# A nanobody interface with proteasome assembly chaperone 3

## The starting design

The starting design is a 125-residue nanobody that lies across a helix of its target, proteasome assembly chaperone 3 from Diptera, and reaches the target's N-terminal strand with CDR3. All structures and binding outcomes described here are computed, and none has been measured.

Target sequence: MYNIRVLKMKDSVLLYIGQDKAESFDEMAVAMPNANNASEVIGTTIIGPPDGSGAQDLAQRLAKKLKKQVYLSLGSSVPNDRIVRPSIEKKIFDDIKNNIECF

Starting binder sequence: QVQLQESGGGLVQPGGSLRLSCAASGFTFPILNMGWFRQAPGKEREFVAASDWSDGSTNYADSVKGRFTISTDNAKNTVYLQMNSLNSGDTAVYYCAAYEIDSSGLLTFNIKAYWGQGTQVTVSS

Computed backbone of the complex, before any changes:
């Protein structure tokens, strides 16, 4: 069982994805829309190795969708393979689409 | 009961071709991704190719790019792997894999992976 944990803040949101009983917080990326070009986003890794889990790219796409600053942490147990990862990302965006008030 | 049934393996000469098939049945949720893995004796299972059924995108391992083509028949829940220009390095048991994601809960999901029994591909002169 995986959980998407959301901390909604005034102008930003933190998302953490982790597996029950195997949650870890070893990395975090941050991304935000560019103030000068709303279609651009800027992102970086602020905890852990740069983009080892793909969190930076995902944070950038989330910040573009939500039009706010996003902190993203992917637990080490979250799959990053070419088959499963796209479905996980689709789930996150579907939850945003259908429940925007939680973000 | 979830079932994956591979077929199409066999013995082939170097430079030859084979087409593998995998039919899927018994899933509770829509199949989102199907793919192929292979395992040679004494080696770890390695990724070969995958197809995302939502957008039709494909992925290949670098070792098979340009030689292998994955395709799907969504009406039959079937994935195919066309293998051309085979060489001895392609000798392995080929496994079909299918993934479903239970995404019915808000802010939760579960991943289920299913594997076939495997089909032997042997490339030998």
């Amino acid at each position: 069982m995986y959980n998407i944990r959301v901390l909604k803040m005034k102008d930003s949101v933190l998302l953490y994805i982790g597996q029950d009983k195997a949650e870890s917080f070893d990395e975090m990326a941050v991304a935000m829309p560019n103030a000068n070009n709303a279609s651009e986003v800027i992102g970086t890794t602020i905890i852990g190795p740069p983009d080892g889990s793909g969190a930076q790219d995902l944070a950038q796409r989330l910040a573009k969708k939500l039009k706010k600053q996003v902190y993203l942490s992917l637990g080490s147990s979250v799959p990053n393979d070419r088959i499963v990862r796209p479905s996980i990302e689709k789930k996150i965006f579907d939850d945003i689409k259908n429940n925007i008030e939680c973000f | 009961q979830v079932q994956l049934q591979e077929s199409g393996g066999g013995l082939v000469q170097p430079g030859g071709s084979l087409r593998l098939s995998c039919a899927a049945s018994g899933f509770t949720f829509p199949i989102l991704n199907m793919g192929w893995f292979r395992q040679a004796p004494g080696k770890e299972r390695e990724f070969v190719a995958a197809s995302d059924w939502s957008d039709g995108s494909t992925n290949y391992a670098d070792s098979v790019k340009g030689r292998f083509t994955i395709s799907t028949d969504n009406a039959k829940n079937t994935v195919y792997l066309q293998m051309n220009s085979l060489n001895s390095g392609d000798t392995a048991v080929y496994y079909c894999a299918a993934y479903e994601i239970d995404s019915s809960g808000l802010l939760t999901f579960n991943i289920k992976a299913y594997w076939g029994q495997g089909t032997q591909v042997t490339v030998s002169s």

Residues are numbered sequentially along each chain, not by an antibody scheme.

In CDR3, binder Leu107 and Phe109 form backbone hydrogen bonds with target Ile4 and Tyr2, while their side chains and that of Ile111 cover a largely hydrophobic surface. The backbone of binder residues 103, 105 and 108 hydrogen-bonds to target Lys91 on the helix. Elsewhere, binder Asn33, Phe37, Phe47, Ala50 and Tyr99 surround target Ile83, with Asn59 and Tyr60 beside target Arg82. Each variant is made from, and compared with, the best design so far, called the working design.

## CDR3 and the target's Arg82–Ile83 loop

Ser103Thr/Leu106Met/Leu107Ile/Ile111Pro alters CDR3, where the original residues touch, respectively, target Lys91; Asp95 and Asn99; Ile4, Val6, Asp95 and Phe103; and Tyr2, Pro79, Val84 and Ile88. Given these substitutions, the model expects greatly diminished binding. No reliable pose emerges. Proline may distort the loop, but its effect cannot be separated from the others.

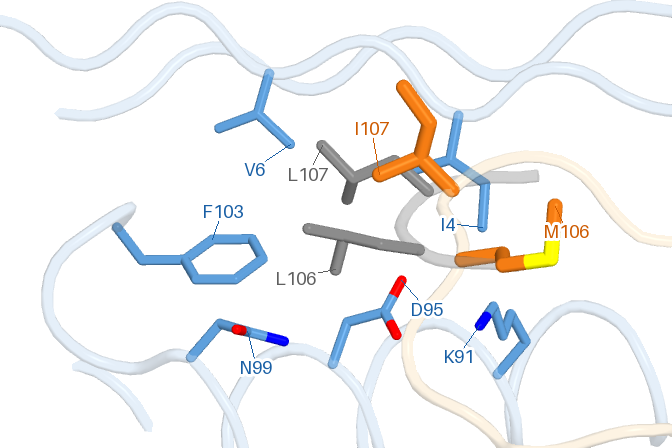
Leu107Ile and Leu106Met near target Ile4, Asp95 and Asn99, with old side chains gray, new ones orange and target residues blue. Each close-up shows one of several predicted models, with close polar atoms joined by dashes; only those that persist from model to model count as bonds in the text.

Asn59Tyr/Ser103Pro replaces a CDR2 residue resting on target Arg82 and a CDR3 residue bonded through its backbone to target Lys91. Under this pair, predicted binding is worse, and the binder's placement becomes uncertain. Proline could restrict the backbone near Lys91, or tyrosine could fit poorly beside Arg82.

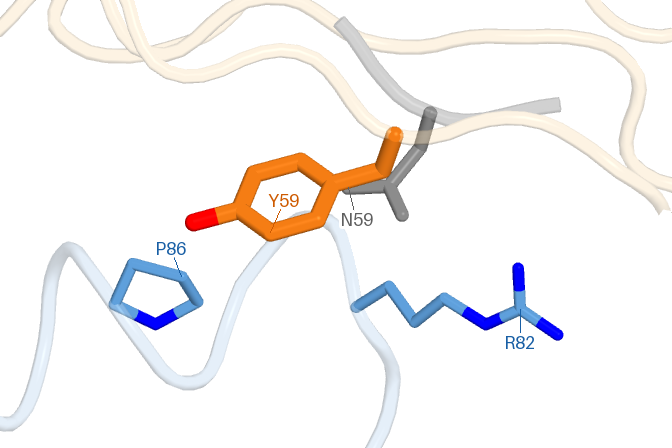
Asn59Tyr beside target Arg82 and Pro86.

Asn33His/Asn59Thr changes the Arg82 contact together with a CDR1 asparagine that hydrogen-bonds to target Ser87 and the Ile83 backbone. Versus the working design, this variant is predicted to bind worse. Both replacements are polar, but without a dependable pose it is unclear which fits badly.

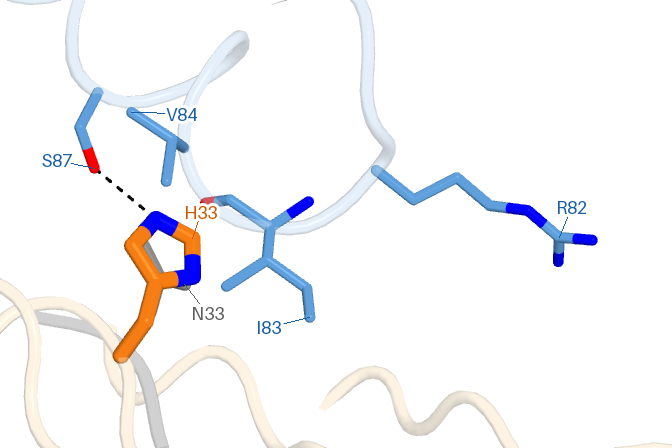
Asn33His among target Arg82, Ile83, Val84 and Ser87.

Asn59Arg/Tyr99Asn/Leu107Tyr/Phe109Tyr spans both regions. Besides positions 59 and 107, it changes Tyr99, which lies on target Ile83 and Val84, and Phe109, which contacts target Tyr2, Ile4, Ile17, Ile88 and Lys91. The variant is modelled as a worse binder than the working design, with no settled pose. An arginine facing target Arg82 may be repelled, and asparagine at 99 offers less surface to Ile83.

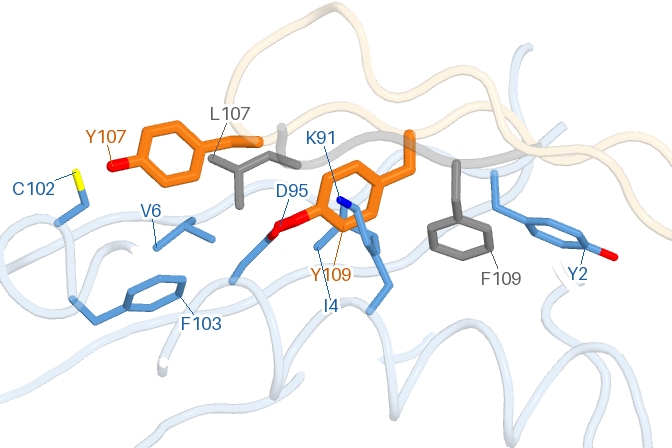
Phe109Tyr and Leu107Tyr near target Tyr2, Ile4, Lys91 and Phe103.

Tyr99His/Leu106Ile/Phe109Ile/Ile111Arg changes the CDR3 residues over target Ile83, Asp95, Ile17 and Pro79, respectively. One would expect this variant to bind far more weakly than the working design. The model cannot place it reliably. One plausible cost is the charged arginine on the nonpolar patch around target Pro79 and Val84.

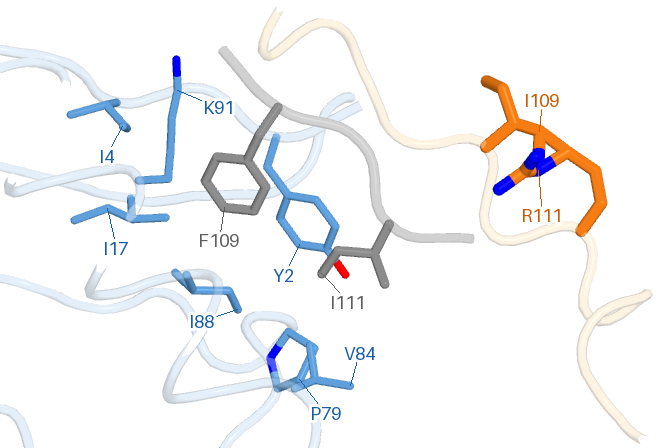
Phe109Ile and Ile111Arg, laid onto the earlier pose, near target Tyr2, Ile17, Pro79 and Val84.

## The helix face and the CDR3 tip

Asp52Glu lengthens a CDR2 side chain that only grazes target Pro86. Predicted binding stays about where it was. The glutamate brushes target Pro86 and Ser87, probably too lightly to matter. The substitution is not kept, and the starting sequence remains the working design.

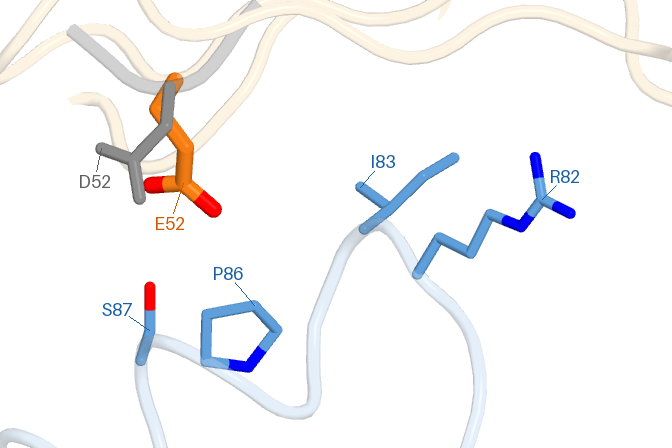
Asp52Glu near target Pro86 and Ser87.

Ile101Lys/Leu106Gly/Thr108Glu/Ile111Val replaces residues that meet target Ser87, Asp95, Lys91 and Val84, respectively. Given this set, the model expects much poorer binding and finds no convincing pose. New charges beside a charged helix and a flexible glycine in the loop are possible causes, none tested alone.

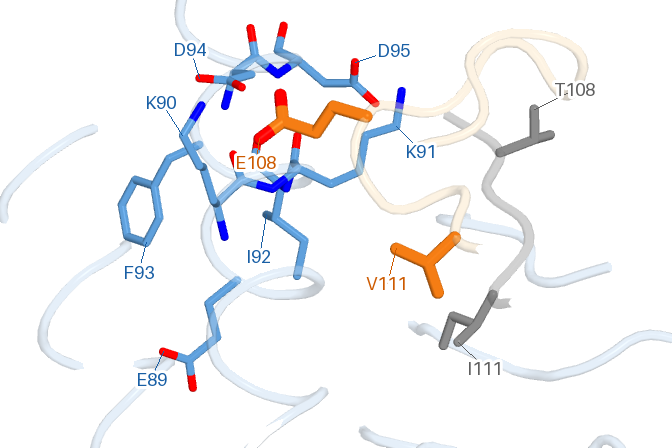
Ile111Val and Thr108Glu, laid onto the earlier pose, with target residues Glu89 to Asp95.

Asn33Tyr/Ala113His changes the asparagine bonded to target Ile83 and Ser87, along with a CDR3 alanine that has no steady target contact. Under these substitutions, computed binding is essentially unaffected. Tyr33 loses the hydrogen bonds but lies against target Ile83, Pro86 and Ser87, while His113 just reaches target Val84. Packing may compensate for the lost bonds. The pair is not carried forward.

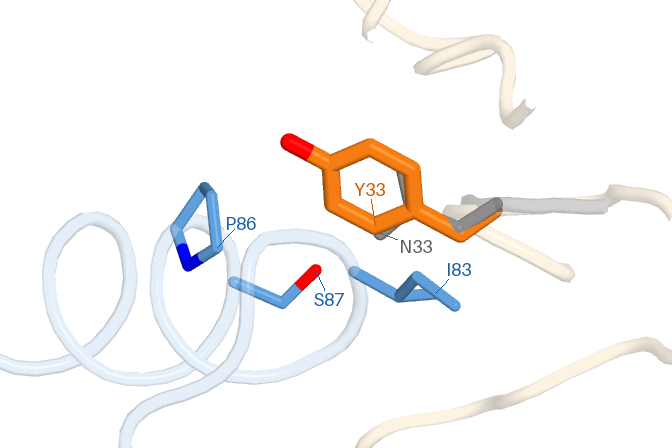
Asn33Tyr against target Ile83, Pro86 and Ser87.

Leu106Asn/Leu107Tyr changes the adjacent leucines, the first on target Asp95 and Asn99, the second spanning target Ile4 to Phe103. Versus the working design, the variant is predicted to bind about equally well, and it is not adopted. Asn106 hydrogen-bonds to target Asn99, and Tyr107 keeps the leucine's contacts while also reaching Asn99. Elsewhere, binder Asn59 gains a hydrogen bond to target Arg82, and binder Asn33 stops packing against Ile83. Position 107 appears to have room for a ring, so Leu107Tyr alone is unlikely to explain the earlier loss in which it took part.

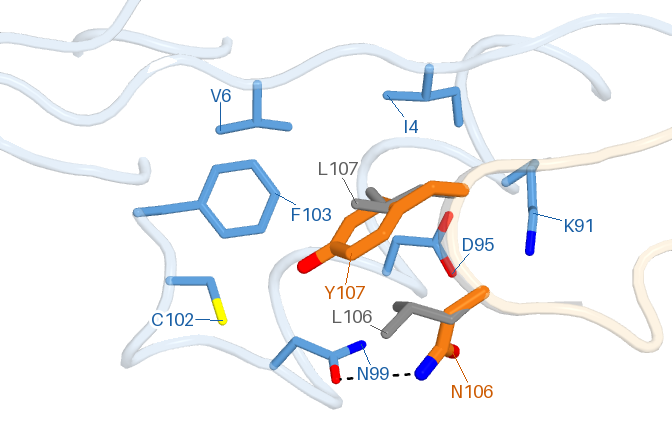
Leu107Tyr and Leu106Asn near target Ile4, Asp95, Asn99 and Phe103.

Ile101Val/Ser103Arg/Phe109Tyr/Ile111Leu alters the contacts with target Ser87 and Lys91 and both side chains on target Tyr2. This variant is modelled as a far worse binder than the working design, and its pose is unresolved. A hydroxyl at 109 may be unwelcome near target Ile17 and Ile88, though the other substitutions could also contribute.

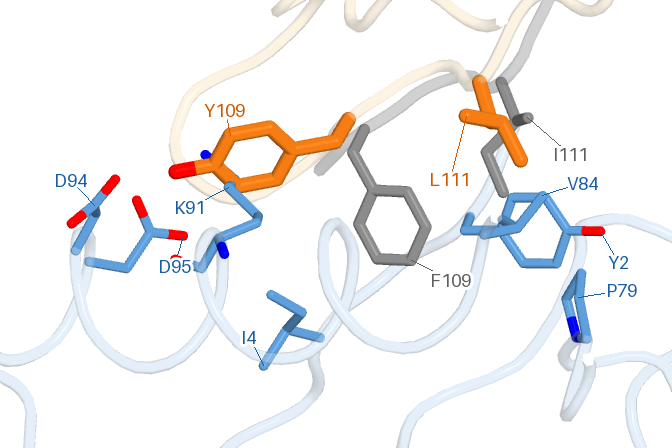
Phe109Tyr and Ile111Leu, laid onto the earlier pose, near target Tyr2, Ile4, Val84 and Lys91.

Ile101Leu/Leu106Asp/Thr108Ser/Phe109Asp changes residues touching target Ser87, Asp95, Lys91 and the N-terminal strand, respectively. One would expect much weaker binding than with the working design. No trustworthy pose is found. In the original arrangement, Asp106 would face the like charge of target Asp95 and Asp109 would sit among isoleucines, both plausibly costly.

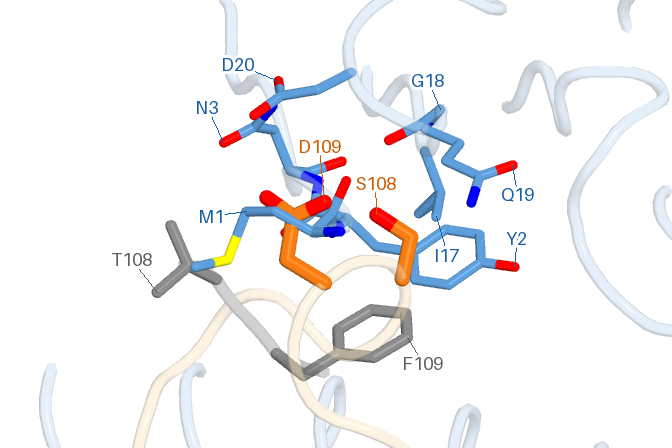
Phe109Asp and Thr108Ser, laid onto the earlier pose, near target Met1, Tyr2, Asn3 and Ile17.

## Ile83, the strand edge and Arg82

Ala50Met enlarges a small CDR2 residue that touches target Ile83. Predicted binding goes down, and the pose is no longer well defined. Because the substitution stands alone, the loss belongs to this position. Methionine probably crowds the space that Ile83 occupies beside binder Phe37 and Phe47.

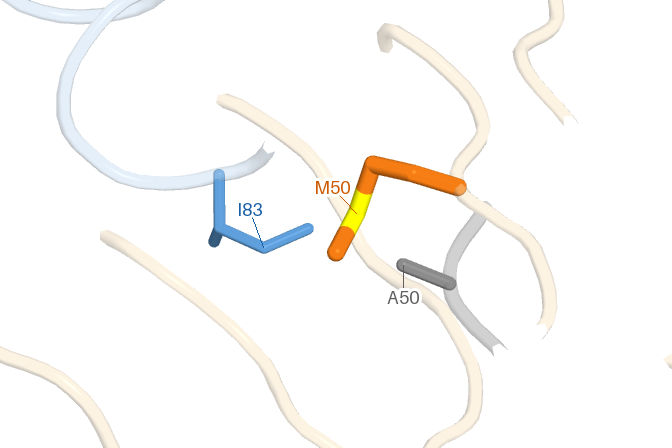
Ala50Met next to target Ile83.

Phe109Ser removes the ring lying among target Tyr2, Ile4, Ile17, Ile88 and Lys91. Given this substitution, the model expects roughly unaltered binding, but in a shifted pose. Ser109 touches target Ile4 and pairs with its backbone. Binder Leu32 and Asp52 now meet target Ser87, and binder Ser54 hydrogen-bonds to target Lys90, while binder Ile101 and Ser103 lose their helix contacts. The new contacts may offset the missing ring, so Phe109 is not indispensable, although the original pose may rely on it. The working design retains phenylalanine.

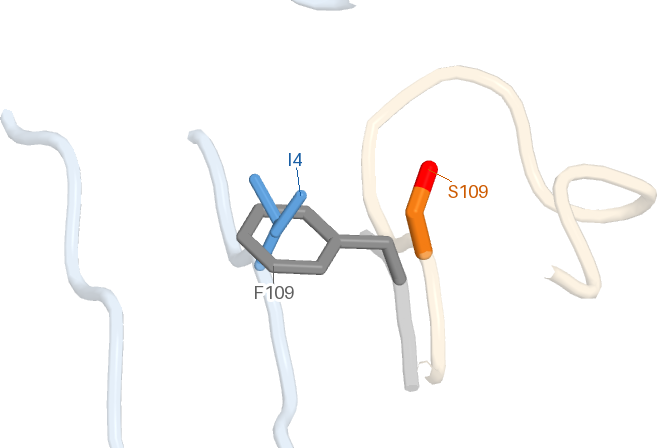
Phe109Ser beside target Ile4, with the old binder laid onto the new pose.

Asn59Gln extends the amide that rests on target Arg82. Under this substitution, modelled binding is about the same. Gln59 still lies against Arg82 and adds a hydrogen bond to its backbone, which apparently brings little net benefit. Asparagine stays.

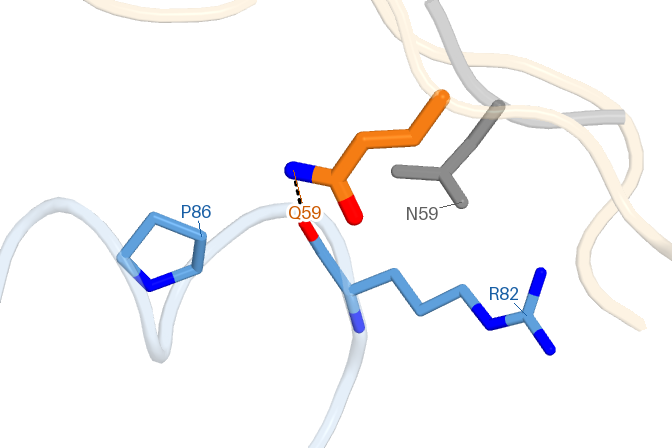
Asn59Gln beside target Arg82 and Pro86.

## The helix and its flanking loops

Ser54Asp/Leu107Phe combines a CDR2 serine that has no steady target contact with the leucine on target Ile4, Val6, Asp95 and Phe103. Versus the working design, the variant is predicted to bind better, and it takes that design's place. Asp54 forms a salt bridge with target Lys90. Phe107 keeps the backbone bonds and gives up target Val6 while reaching Asn99 and Cys102. Binder Asn59 and Tyr99 gain hydrogen bonds to target Arg82 and Asp81, respectively, and binder Leu106 loses its packing. Either the charge pair or the ring could account for the gain.

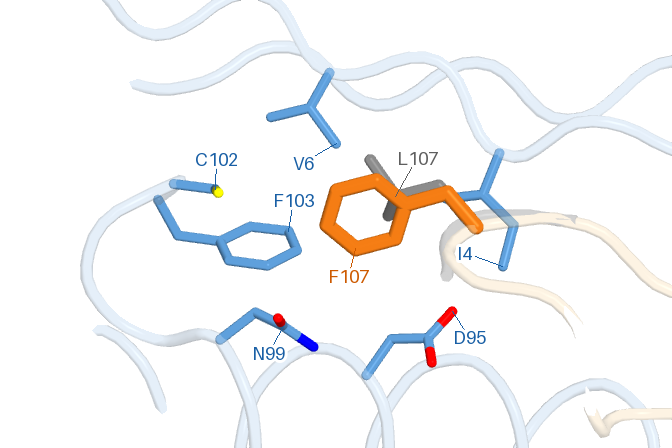
Leu107Phe among target Ile4, Val6, Asp95, Asn99, Cys102 and Phe103.

Asn33Asp/Ser103Arg/Asn110Ser/Ile111Val changes the residues on target Ile83 and Ser87, on Lys91, on Met1, and on the patch from Tyr2 to Ile88, respectively. The variant is modelled as a better binder and becomes the working design. Asp33 keeps only the bond to Ser87. Arg103 holds on to Lys91 and adds a hydrogen bond to the Ser87 backbone, despite approaching the like charge of target Lys90. Ser110 merely skims Tyr2, Val111 no longer reaches Ile88, and binder Phe37 gains contact with target Asp81.

With several contacts lost, the structure does not clearly explain the gain, although the new arginine bond may help. Ser103Arg and Ile111Val each appeared earlier in a variant predicted to be far worse, which shows how little a combined result says about one substitution.

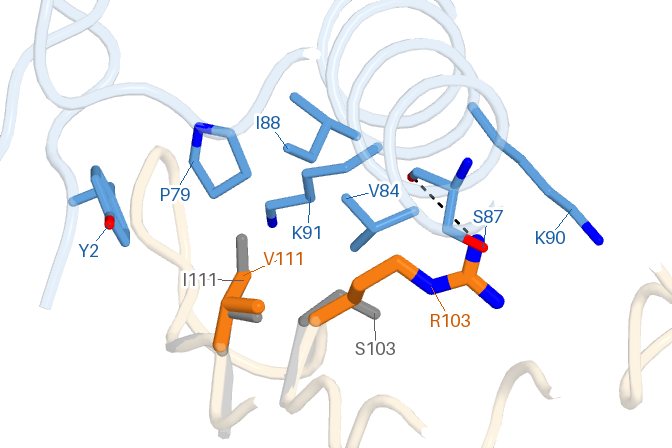
Ile111Val and Ser103Arg near target Tyr2, Val84, Ser87, Lys90 and Lys91.

Gly35Asp/Ala50Gly/Asp54Gln/Phe109Val changes a CDR1 glycine that grazes target Ile83, the alanine touching that same residue, the salt bridge to target Lys90 and the ring on the strand. One would expect this variant to bind far more weakly than the working design. No clear pose remains. Placing a charge beside Ile83 while removing the one that pairs with Lys90 is a plausible explanation.

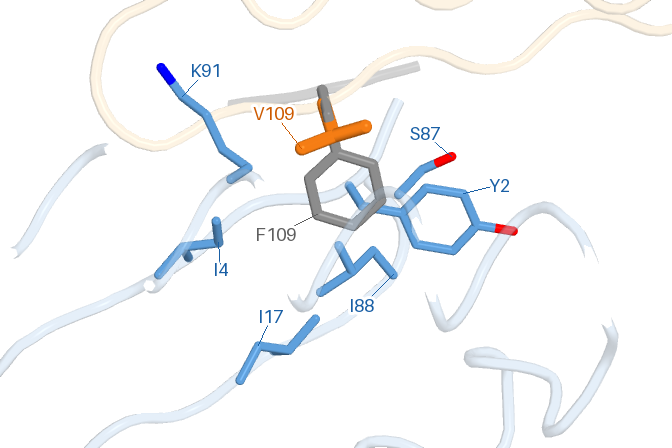
Phe109Val near target Tyr2, Ile4, Ile17, Ile88 and Lys91.

Asp33Glu/Asn59Thr/Phe109Met/Val111Gly replaces the hydrogen-bond partners of target Ser87 and Arg82 and both side chains covering target Tyr2. Predicted binding falls sharply, and the binder cannot be positioned with confidence. Glycine would leave target Pro79 and Val84 less covered, and threonine at 59 may suit Arg82 poorly, but neither is isolated.

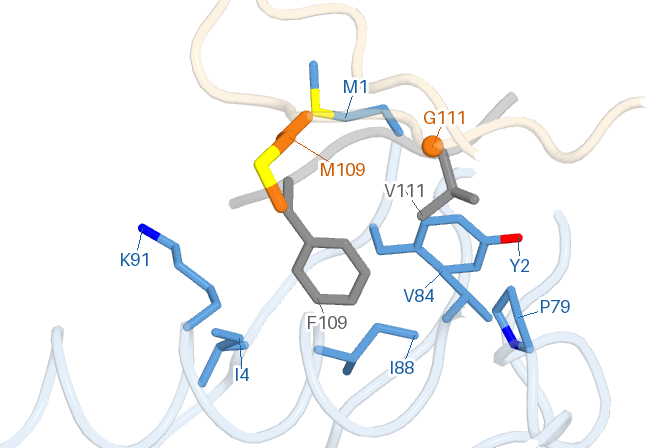
Phe109Met and Val111Gly, laid onto the earlier pose, near target Tyr2, Pro79, Val84 and Ile88.

Asn59Asp changes the amide that hydrogen-bonds to target Arg82 into a carboxylate of nearly the same shape. Given this substitution, the model expects improved binding, and it is carried forward. Asp59 forms a salt bridge with Arg82. Glutamine here was neutral, and tyrosine, threonine and arginine appeared only in variants predicted to be weaker, so the negative charge is the likely source of the gain.

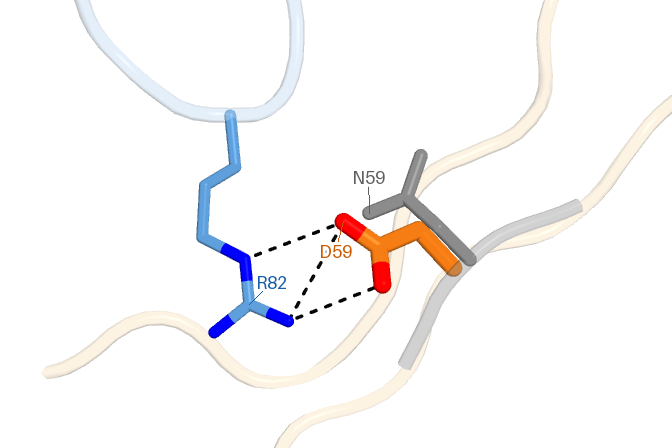
Asn59Asp beside target Arg82.

## The assembled interface

The best design overall carries Asn33Asp/Ser54Asp/Asn59Asp/Ser103Arg/Leu107Phe/Asn110Ser/Ile111Val. It is predicted to bind far better than the starting design, with a confidently modelled interface in which binder Asp52 and Asp55 join Asp54 in salt bridges to target Lys90.

Final binder sequence: QVQLQESGGGLVQPGGSLRLSCAASGFTFPILDMGWFRQAPGKEREFVAASDWDDGSTDYADSVKGRFTISTDNAKNTVYLQMNSLNSGDTAVYYCAAYEIDRSGLFTFSVKAYWGQGTQVTVSS

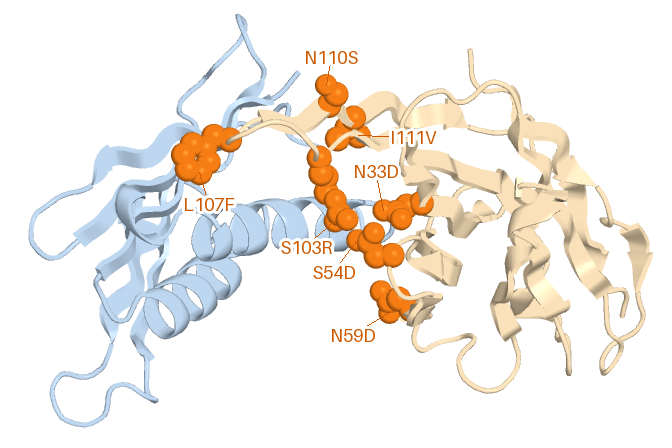
The final complex, with the target pale blue, the binder pale orange and side chains that differ from the start as orange spheres.

## What the target asks of a binder

The predictions favor acidic CDR2 residues opposite the target's basic side chains. The clearest case is aspartate at binder position 59, facing target Arg82. Aspartates at 52, 54 and 55 suit target Lys90, although the gain with Asp54 is shared with Phe107.

Along the target's N-terminal strand, the favored CDR3 pairs its backbone with Tyr2 and Ile4 and presents nonpolar side chains: phenylalanine at 107 and 109, and valine or isoleucine at 111. Serine at 109 is tolerated, but with a shifted pose. The same loop holds target Lys91 through backbone hydrogen bonds, while binder Arg103 and Asp33 bond to target Ser87. Target Ile83 is best accommodated by binder Phe37, Phe47 and Tyr99 around a small alanine at 50.

The predictions argue most directly against bulk at binder position 50. More tentatively, because the evidence comes from combined substitutions, they disfavor proline at 103 or 111, charges at 35, 109 or 111, and a positive residue facing target Arg82. Every variant that changed Phe109 together with other residues was predicted to be worse, so the models favor leaving that ring in place and matching charges around it.